# Mutating a nanobody against a bacterial KTSC domain-containing protein

Target, a bacterial KTSC domain-containing protein: MPVQQIRGSSAIERVAYNPLSRELSVWFSGRRRYIYSDVPAEIYQSLCEAGSAGRFVNSAVRGRFDCRADPPRRRYPD

Starting nanobody binder, numbered sequentially along its chain: DVQLQESGGGLVQAGGSLRLSCAASGSISSLFLVGWWRQAPGKEREFVARIIKNEGPGLADSVKGRFTISIDSAENTLALQMNRLKPEDTAVYYCFAYDKDSYWGQGTQVTVSS

Predicted complex (target, then binder):
Amino acid sequence: MPVQQIRGSSAIERVAYNPLSRELSVWFSGRRRYIYSDVPAEIYQSLCEAGSAGRFVNSAVRGRFDCRADPPRRRYPD
Amino acid sequence: DVQLQESGGGLVQAGGSLRLSCAASGSISSLFLVGWWRQAPGKEREFVARIIKNEGPGLADSVKGRFTISIDSAENTLALQMNRLKPEDTAVYYCFAYDKDSYWGQGTQVTVSS
Repeated sequence: MPVQQIRGSSAIERVAYNPLSRELSVWFSGRRRYIYSDVPAEIYQSLCEAGSAGRFVNSAVRGRFDCRADPPRRRYPD
Repeated sequence: DVQLQESGGGLVQAGGSLRLSCAASGSISSLFLVGWWRQAPGKEREFVARIIKNEGPGLADSVKGRFTISIDSAENTLALQMNRLKPEDTAVYYCFAYDKDSYWGQGTQVTVSS
């Protein structure tokens, strides 16, 4: 799965896309990655050409595709 | 829902030029991403050029310096100006848009003869 280094002022360090599973991985500062499901390849290709990966993810990816963290976030009982 | 329709394809000699247009049913300038992908026989569909709202254009390395992508807000069209065409540019060219969902046109054939 190819990994693309991200340039610019975003908090995103790198991205990767698996075209068979259609999963987009996004690594934020601190090395936690978020995995977005059912992402069209065209969105990944466009993200790689974006001037600000953070802005692209916030406007085009976040809230539009289901997402999970890896490793999963811990949840504590009340 | 966005409907897209390409036009302007055809047969052209190597070194020549063509201009593709894509008409949209909604405001094209309001969409987050609009662009062109192409598919040659026996190959996967590949990125050509796109415009991201408020960021401007991006082009594949293979077409930089030869192709220009633009939006005509008055005509509500996305255009691809293709100059110095090569036989390897022969493909069906698809208009693509993304905002909440992805939308594709039907495609227009571009054939570049040597």

All structures and outcomes here are computed by a structural model and remain unverified by measurement.

## Variant 1: F32N + Y98P

The starting binder is the first working design. Its Phe32 (CDR1) rests on target Phe56, Ser59 and Ala60. Its Tyr98 (CDR3) touches target Ile43, Ala60 and Phe65 and hydrogen-bonds to the Ala60 backbone. Is F32N + Y98P a better binder than the working design?

Prediction: No, it is a poorer binder, and the model cannot place it reliably. Losing both aromatic rings probably removes nonpolar packing, and proline may distort CDR3.

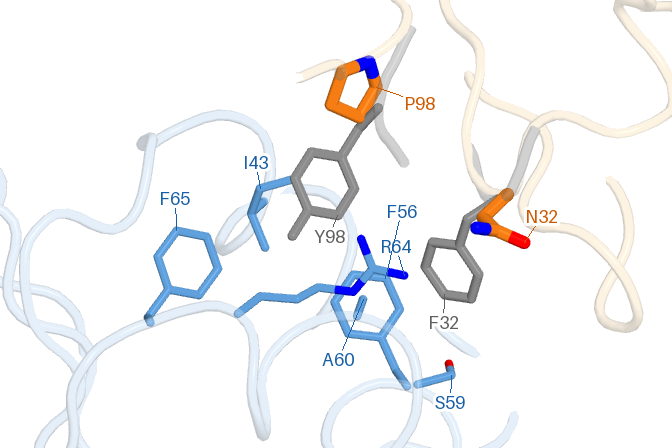
F32N + Y98P overlaid on the earlier pose near target Ile43, Phe56, Ala60 and Phe65, with old side chains gray, new ones orange and target residues blue. In every panel, a dashed line is a polar contact in that particular model; the text follows the consensus of the predictions, so the two can differ.

## Variant 2: Y98F

This mutation removes only the hydroxyl from binder Tyr98. Does binding survive Y98F intact?

Prediction: Yes, it stays about the same. Phe98 loses the hydrogen bond but lies against target Pro40, Ile43 and Phe65, suggesting that the ring matters more than the hydroxyl. The working design is unchanged.

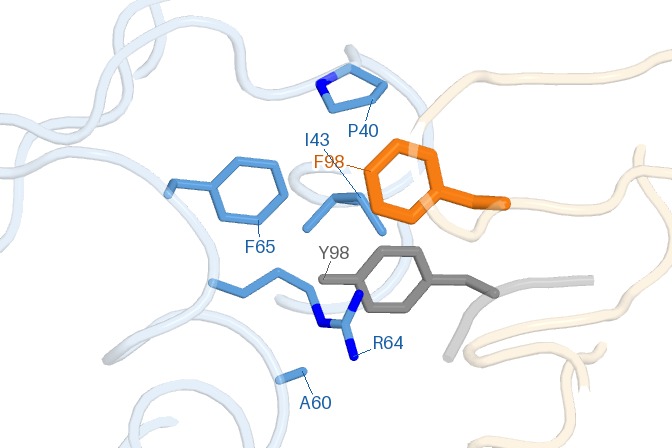
Y98F beside target Pro40, Ile43, Ala60 and Phe65.

## Variant 3: Y98R + S102R

Arginines replace binder Tyr98, on its nonpolar patch, and Ser102 (CDR3), which only grazes target Pro40. Would Y98R + S102R hurt the binder's grip?

Prediction: Yes, it would weaken binding greatly, leaving the pose uncertain. A charge likely suits the Ile43 and Phe65 patch poorly, though either mutation could be responsible.

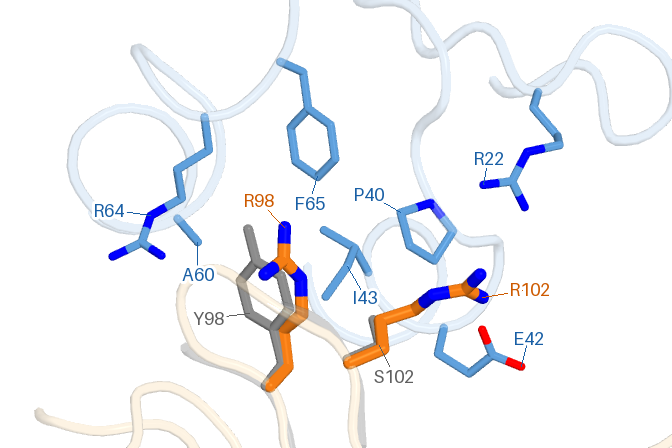
Y98R + S102R overlaid on the earlier pose near target Pro40, Glu42, Ile43 and Phe65.

## Variant 4: R50N + I52V

In the binder's CDR2, Arg50 lies against target Glu49 and hydrogen-bonds to its backbone, while Ile52 touches target Ala50 and Phe56. Does R50N + I52V bind better than the working design?

Prediction: No, it binds less well, with no dependable placement. Both replacements are shorter and may fail to reach the target.

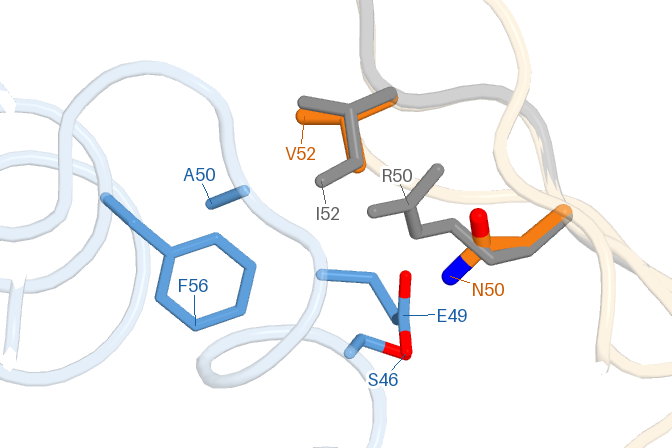
R50N + I52V overlaid on the earlier pose near target Glu49, Ala50 and Phe56.

## Variant 5: F32V + R50Y

Binder Phe32, on target Phe56, Ser59 and Ala60, shrinks to valine, and Arg50, at target Glu49, becomes aromatic. Does binding survive F32V + R50Y intact?

Prediction: Yes, and it improves. Val32 touches target Ala60 and Arg64, Tyr50 covers Ser46, Ala50 and Phe56, and binder Phe47 gains contact with target Ser46. The new ring plausibly takes over packing on Phe56, although neither mutation is tested alone. This becomes the working design.

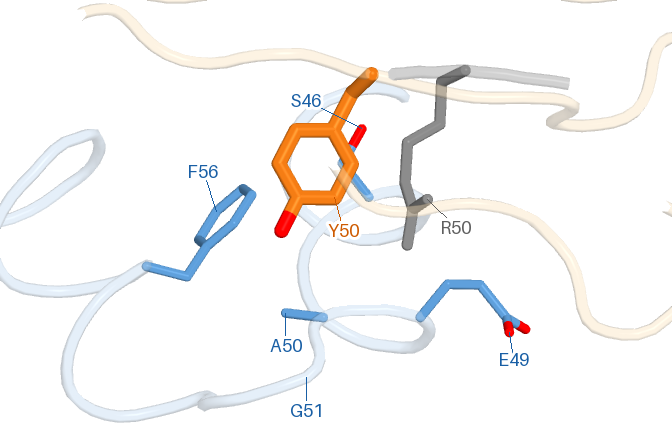
R50Y beside target Ser46, Glu49, Ala50 and Phe56.

## Variant 6: E55S + S102Q

In the working design, binder Glu55 (CDR2) now forms a salt bridge with target Arg55 and a hydrogen bond to Ser59. Binder Ser102 still brushes target Pro40. Would E55S + S102Q hurt the binder's grip?

Prediction: Yes, binding would fall sharply, and the model settles on no clear arrangement. Serine may offer Arg55 neither a charge nor much packing surface, but Gln102 could also be at fault.

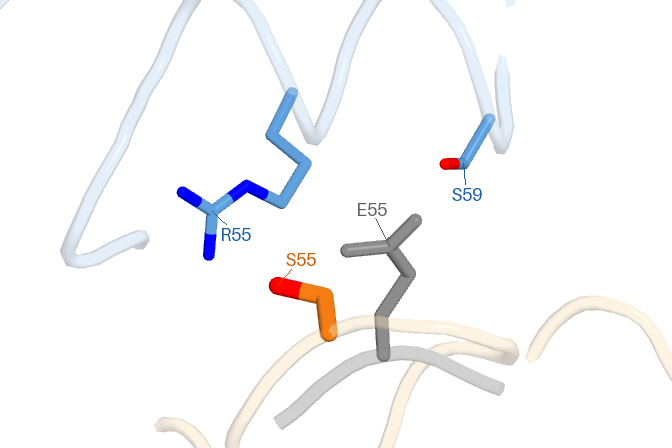
E55S beside target Arg55 and Ser59.

## Variant 7: V32K + E55L

Binder Val32, against target Ala60 and Arg64, gains a positive charge, while Glu55, paired with target Arg55, turns nonpolar. Is V32K + E55L the better binder?

Prediction: No, it is far poorer, and its position is unresolved. Lysine near Arg64 could be repelled, and leucine's share of the loss is unknown.

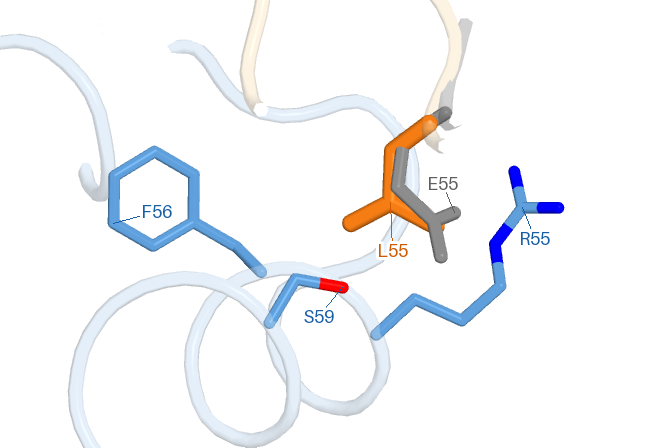
E55L overlaid on the earlier pose near target Arg55, Phe56 and Ser59.

## Variant 8: K100N

Binder Lys100 sits in CDR3 and makes no lasting contact with the target. Does binding survive K100N intact?

Prediction: Yes, it is essentially unchanged. Asn100 also stays clear of the target, which probably explains why the charge is dispensable. The working design keeps Lys100.

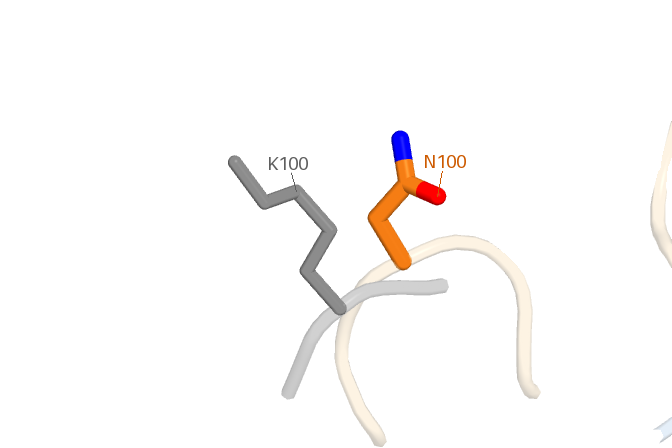
K100N, with no target residue near enough to draw.

## Variant 9: L33S + S102Y

Binder Leu33 (CDR1) rests against target Ile43 and Phe56, and Ser102 lies at the edge of target Pro40. Would L33S + S102Y loosen the binder's hold?

Prediction: Yes, severely, and the variant cannot be placed with confidence. Serine likely leaves a gap between nonpolar residues, while tyrosine may crowd the edge.

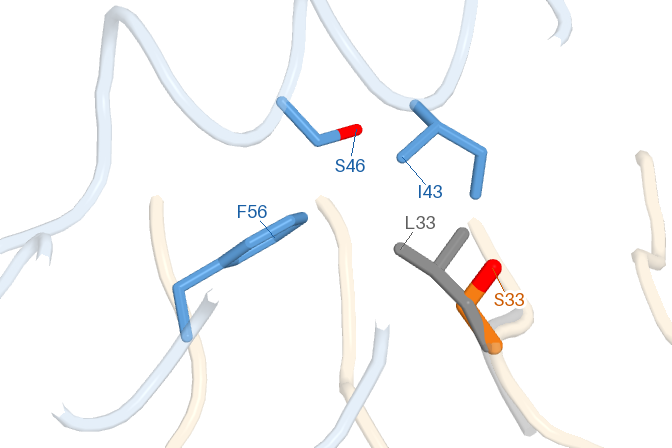
L33S overlaid on the earlier pose near target Ile43, Ser46 and Phe56.

## Variant 10: I52F + Y98R

Binder Ile52 now touches target Phe56, and Tyr98 lies on target Pro40, Ile43 and Phe65. Does I52F + Y98R make a better binder than the working design?

Prediction: No, a much poorer one, without a reliable pose. Arg98 again accompanies a large loss, consistent with that patch disfavoring charge, but the bulkier Phe52 may contribute.

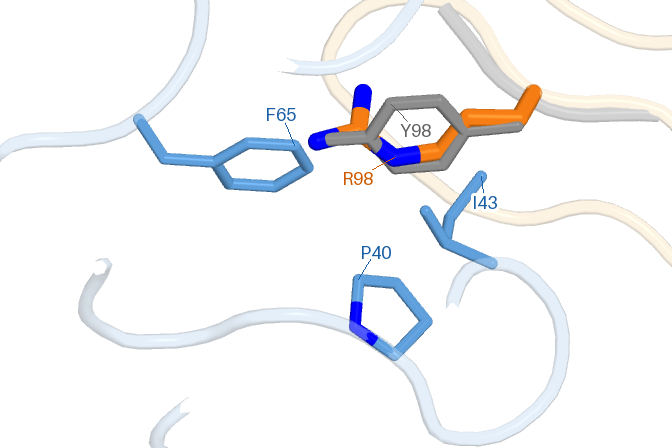
Y98R overlaid on the earlier pose near target Pro40, Ile43 and Phe65.

## Variant 11: E55V + Y98F

Valine replaces binder Glu55, the partner of target Arg55 and Ser59, and Tyr98 loses its hydroxyl beside target Pro40, Ile43 and Phe65. Does binding come through E55V + Y98F intact?

Prediction: Yes, and it strengthens. Phe98 keeps the same neighbors, and Val55 leans on Arg55, so compact packing can apparently replace the salt bridge. Y98F alone is neutral in Variant 2, which points toward valine, but that comparison uses a different background. Both mutations enter the working design.

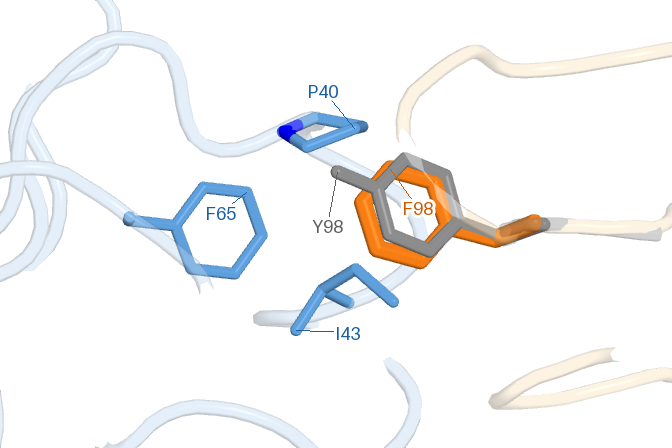
Y98F beside target Pro40, Ile43 and Phe65.

## Variant 12: L33K + V55H

Binder Leu33 touches target Ile43 and Phe56, and Val55 touches target Arg55. Would L33K + V55H hurt the binder's grip?

Prediction: Yes, it would weaken binding greatly, leaving no trustworthy pose. Burying lysine among nonpolar residues is probably costly, and histidine may fit poorly where valine sits.

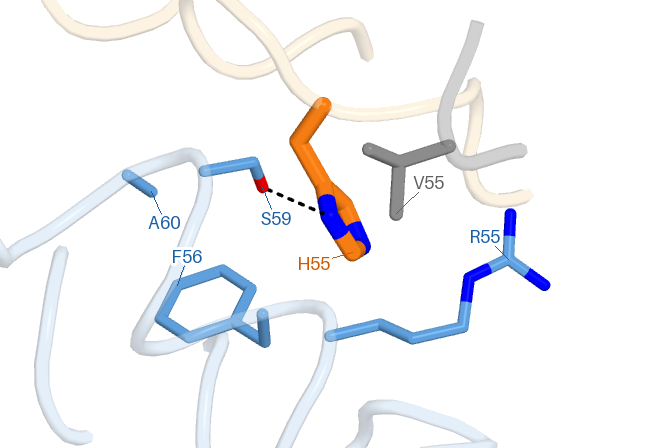
V55H beside target Arg55, Phe56, Ser59 and Ala60.

## Variant 13: V32Q + S102Y

Longer side chains replace binder Val32, on target Ala60 and Arg64, and Ser102, which skims target Pro40. Is V32Q + S102Y a better binder than the working design?

Prediction: No, it is far weaker, and its placement is uncertain. Position 32 may prefer a nonpolar residue, but Tyr102 also appears in the large loss of Variant 9, so the cause is ambiguous.

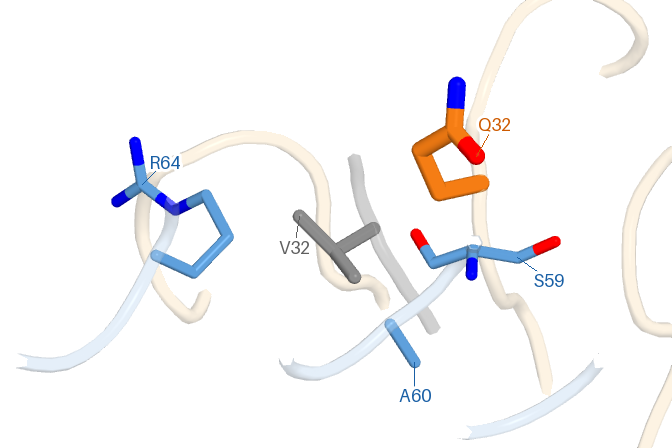
V32Q beside target Ser59, Ala60 and Arg64.

## Variant 14: I52L

Binder Ile52 touches target Phe56, and leucine has the same size with its branch farther from the backbone. Does binding survive I52L intact?

Prediction: Yes, and it improves. Leu52 reaches target Ser59 and Ala60 as well as Phe56, and the backbone of binder Lys53 gains a hydrogen bond to Ser59. The new shape seems to seat CDR2 more snugly, outweighing the lost contact between binder Phe47 and target Ser46. This becomes the working design.

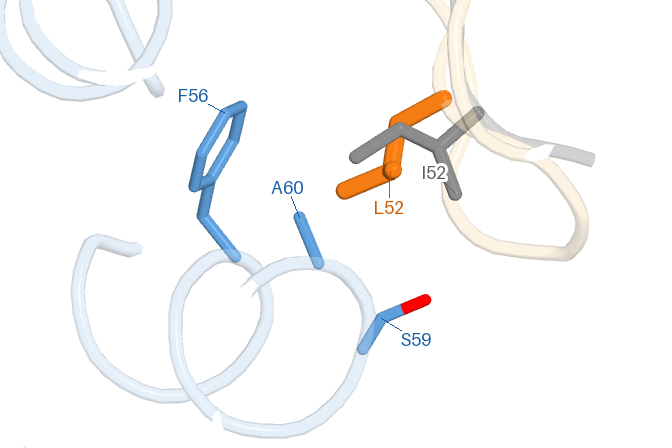
I52L beside target Phe56, Ser59 and Ala60.

## Variant 15: L33V

Binder Leu33, now resting on target Phe56, is shortened by one carbon. Would L33V hurt the binder's grip?

Prediction: Yes, it would weaken binding sharply. Val33 touches target Ile43 instead of Phe56, and binder Lys53 loses its backbone hydrogen bond to target Ser59. Being nonpolar is apparently insufficient here without leucine's reach.

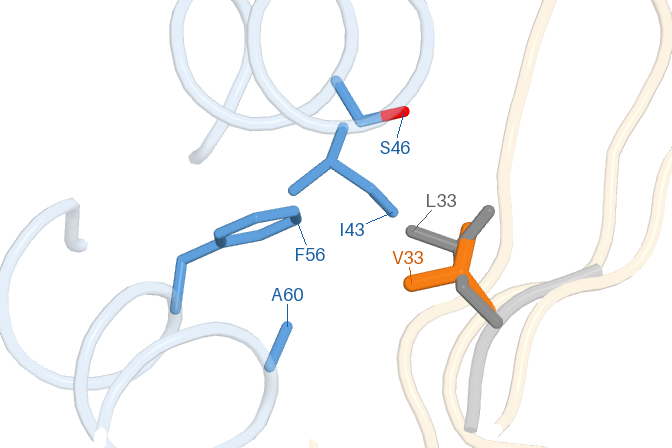
L33V beside target Ile43, Ser46, Phe56 and Ala60.

## Variant 16: L33Y

The same binder leucine, against target Phe56, grows into a tyrosine. Does L33Y bind better than the working design?

Prediction: No, far less well. Tyr33 leaves Phe56 for target Ile43 and Ser46, hydrogen-bonding to the latter. Binder Trp37 trades its hydrogen bond to target Gln45 for packing, while binder Tyr50 and Leu52 lose target Ala50 and Ser59, respectively. The larger ring probably pushes the interface out of register.

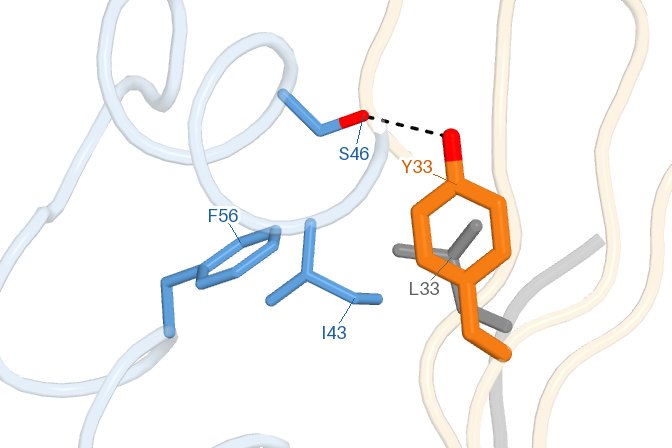
L33Y beside target Ile43, Ser46 and Phe56.

## Variant 17: S102G

Binder Ser102, in only faint contact with target Pro40, loses its side chain. Does binding survive S102G intact?

Prediction: No, it weakens. Gly102 makes no persistent contact with the target. So small a change in contacts hardly explains the loss, though glycine might make CDR3 too flexible.

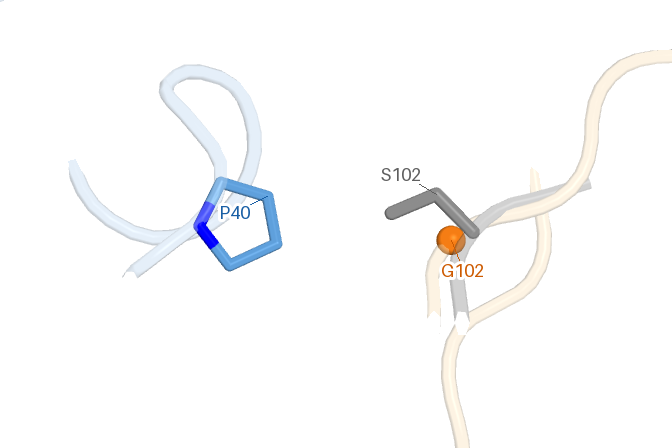
S102G beside target Pro40.

## Variant 18: F96H

Binder Phe96, at the base of CDR3, lies against target Glu42. Would F96H hurt the binder's grip?

Prediction: Yes, greatly. His96 still touches Glu42, binder Ser102 gains a hydrogen bond to it, and binder Asp61 no longer sits near the like charge of target Glu49. However, binder Trp37 again swaps its hydrogen bond to target Gln45 for packing. These mixed changes do not readily explain so large a loss, but the site may need a fully nonpolar ring.

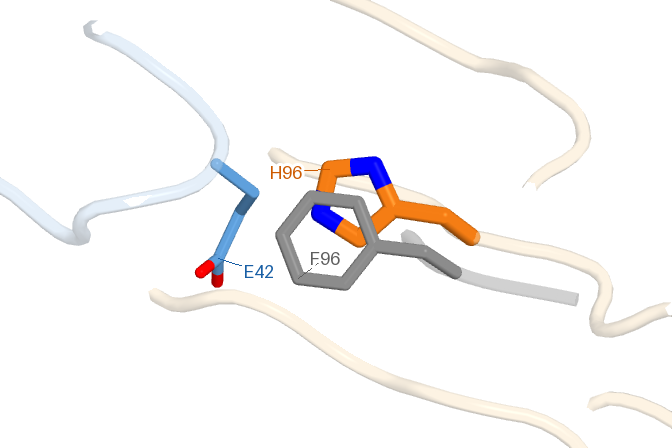
F96H beside target Glu42.

## Variant 19: V55Y

Binder Val55, against target Arg55, becomes a large aromatic residue. Is V55Y a better binder than the working design?

Prediction: No, it is much poorer. Tyr55 keeps the Arg55 contact and hydrogen-bonds to the backbones of target Gly51 and Ser52. Yet binder Tyr50 loses target Ala50, and binder Lys53 loses its hydrogen bond to target Ser59. Accommodating the ring likely displaces CDR2, costing more than the new bonds return.

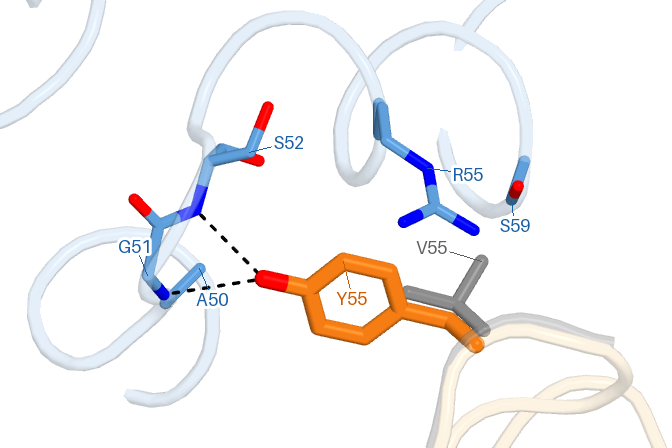
V55Y beside target Gly51, Ser52, Arg55 and Ser59.

## What the predictions favor

The best design is Variant 14, carrying F32V + R50Y + I52L + E55V + Y98F. It has a confidently modelled interface and is predicted to bind far better than the start.

Final sequence: DVQLQESGGGLVQAGGSLRLSCAASGSISSLVLVGWWRQAPGKEREFVAYILKNVGPGLADSVKGRFTISIDSAENTLALQMNRLKPEDTAVYYCFAFDKDSYWGQGTQVTVSS

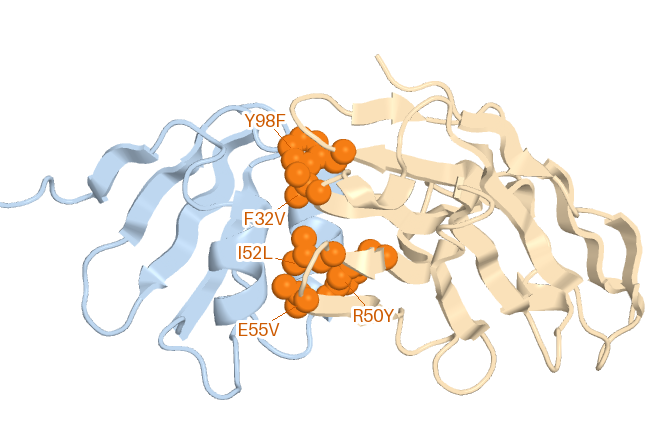
The final complex, with the target pale blue, the binder pale orange and side chains that differ from the start as orange spheres.

The predictions favor closely fitted, mostly nonpolar packing around target Phe56, supplied by binder Leu33, Tyr50 and Leu52. Shape matters: leucine beats both valine and tyrosine at position 33, and isoleucine at position 52. Beside them, compact valines at binder positions 32 and 55 meet target Ala60 and Arg64, and Arg55, respectively, although both arrive in paired mutations.

Target Pro40, Ile43 and Phe65 favor an aromatic ring at binder position 98, with the hydroxyl optional. Target Glu42 is covered by binder Trp37, Phe96 and Trp104, with phenylalanine strongly preferred over histidine at 96. The hydrogen bonds from binder Trp37 to target Gln45 and from the binder Lys53 backbone to target Ser59 appear worth preserving. Binder Ser102 is best left alone, whereas position 100 tolerates asparagine.

The predictions disfavor tyrosine at binder positions 33 and 55, where new hydrogen bonds come at the expense of existing contacts. Positive charges at 32, 33 and 98 also look best avoided, though each is tested only alongside another mutation.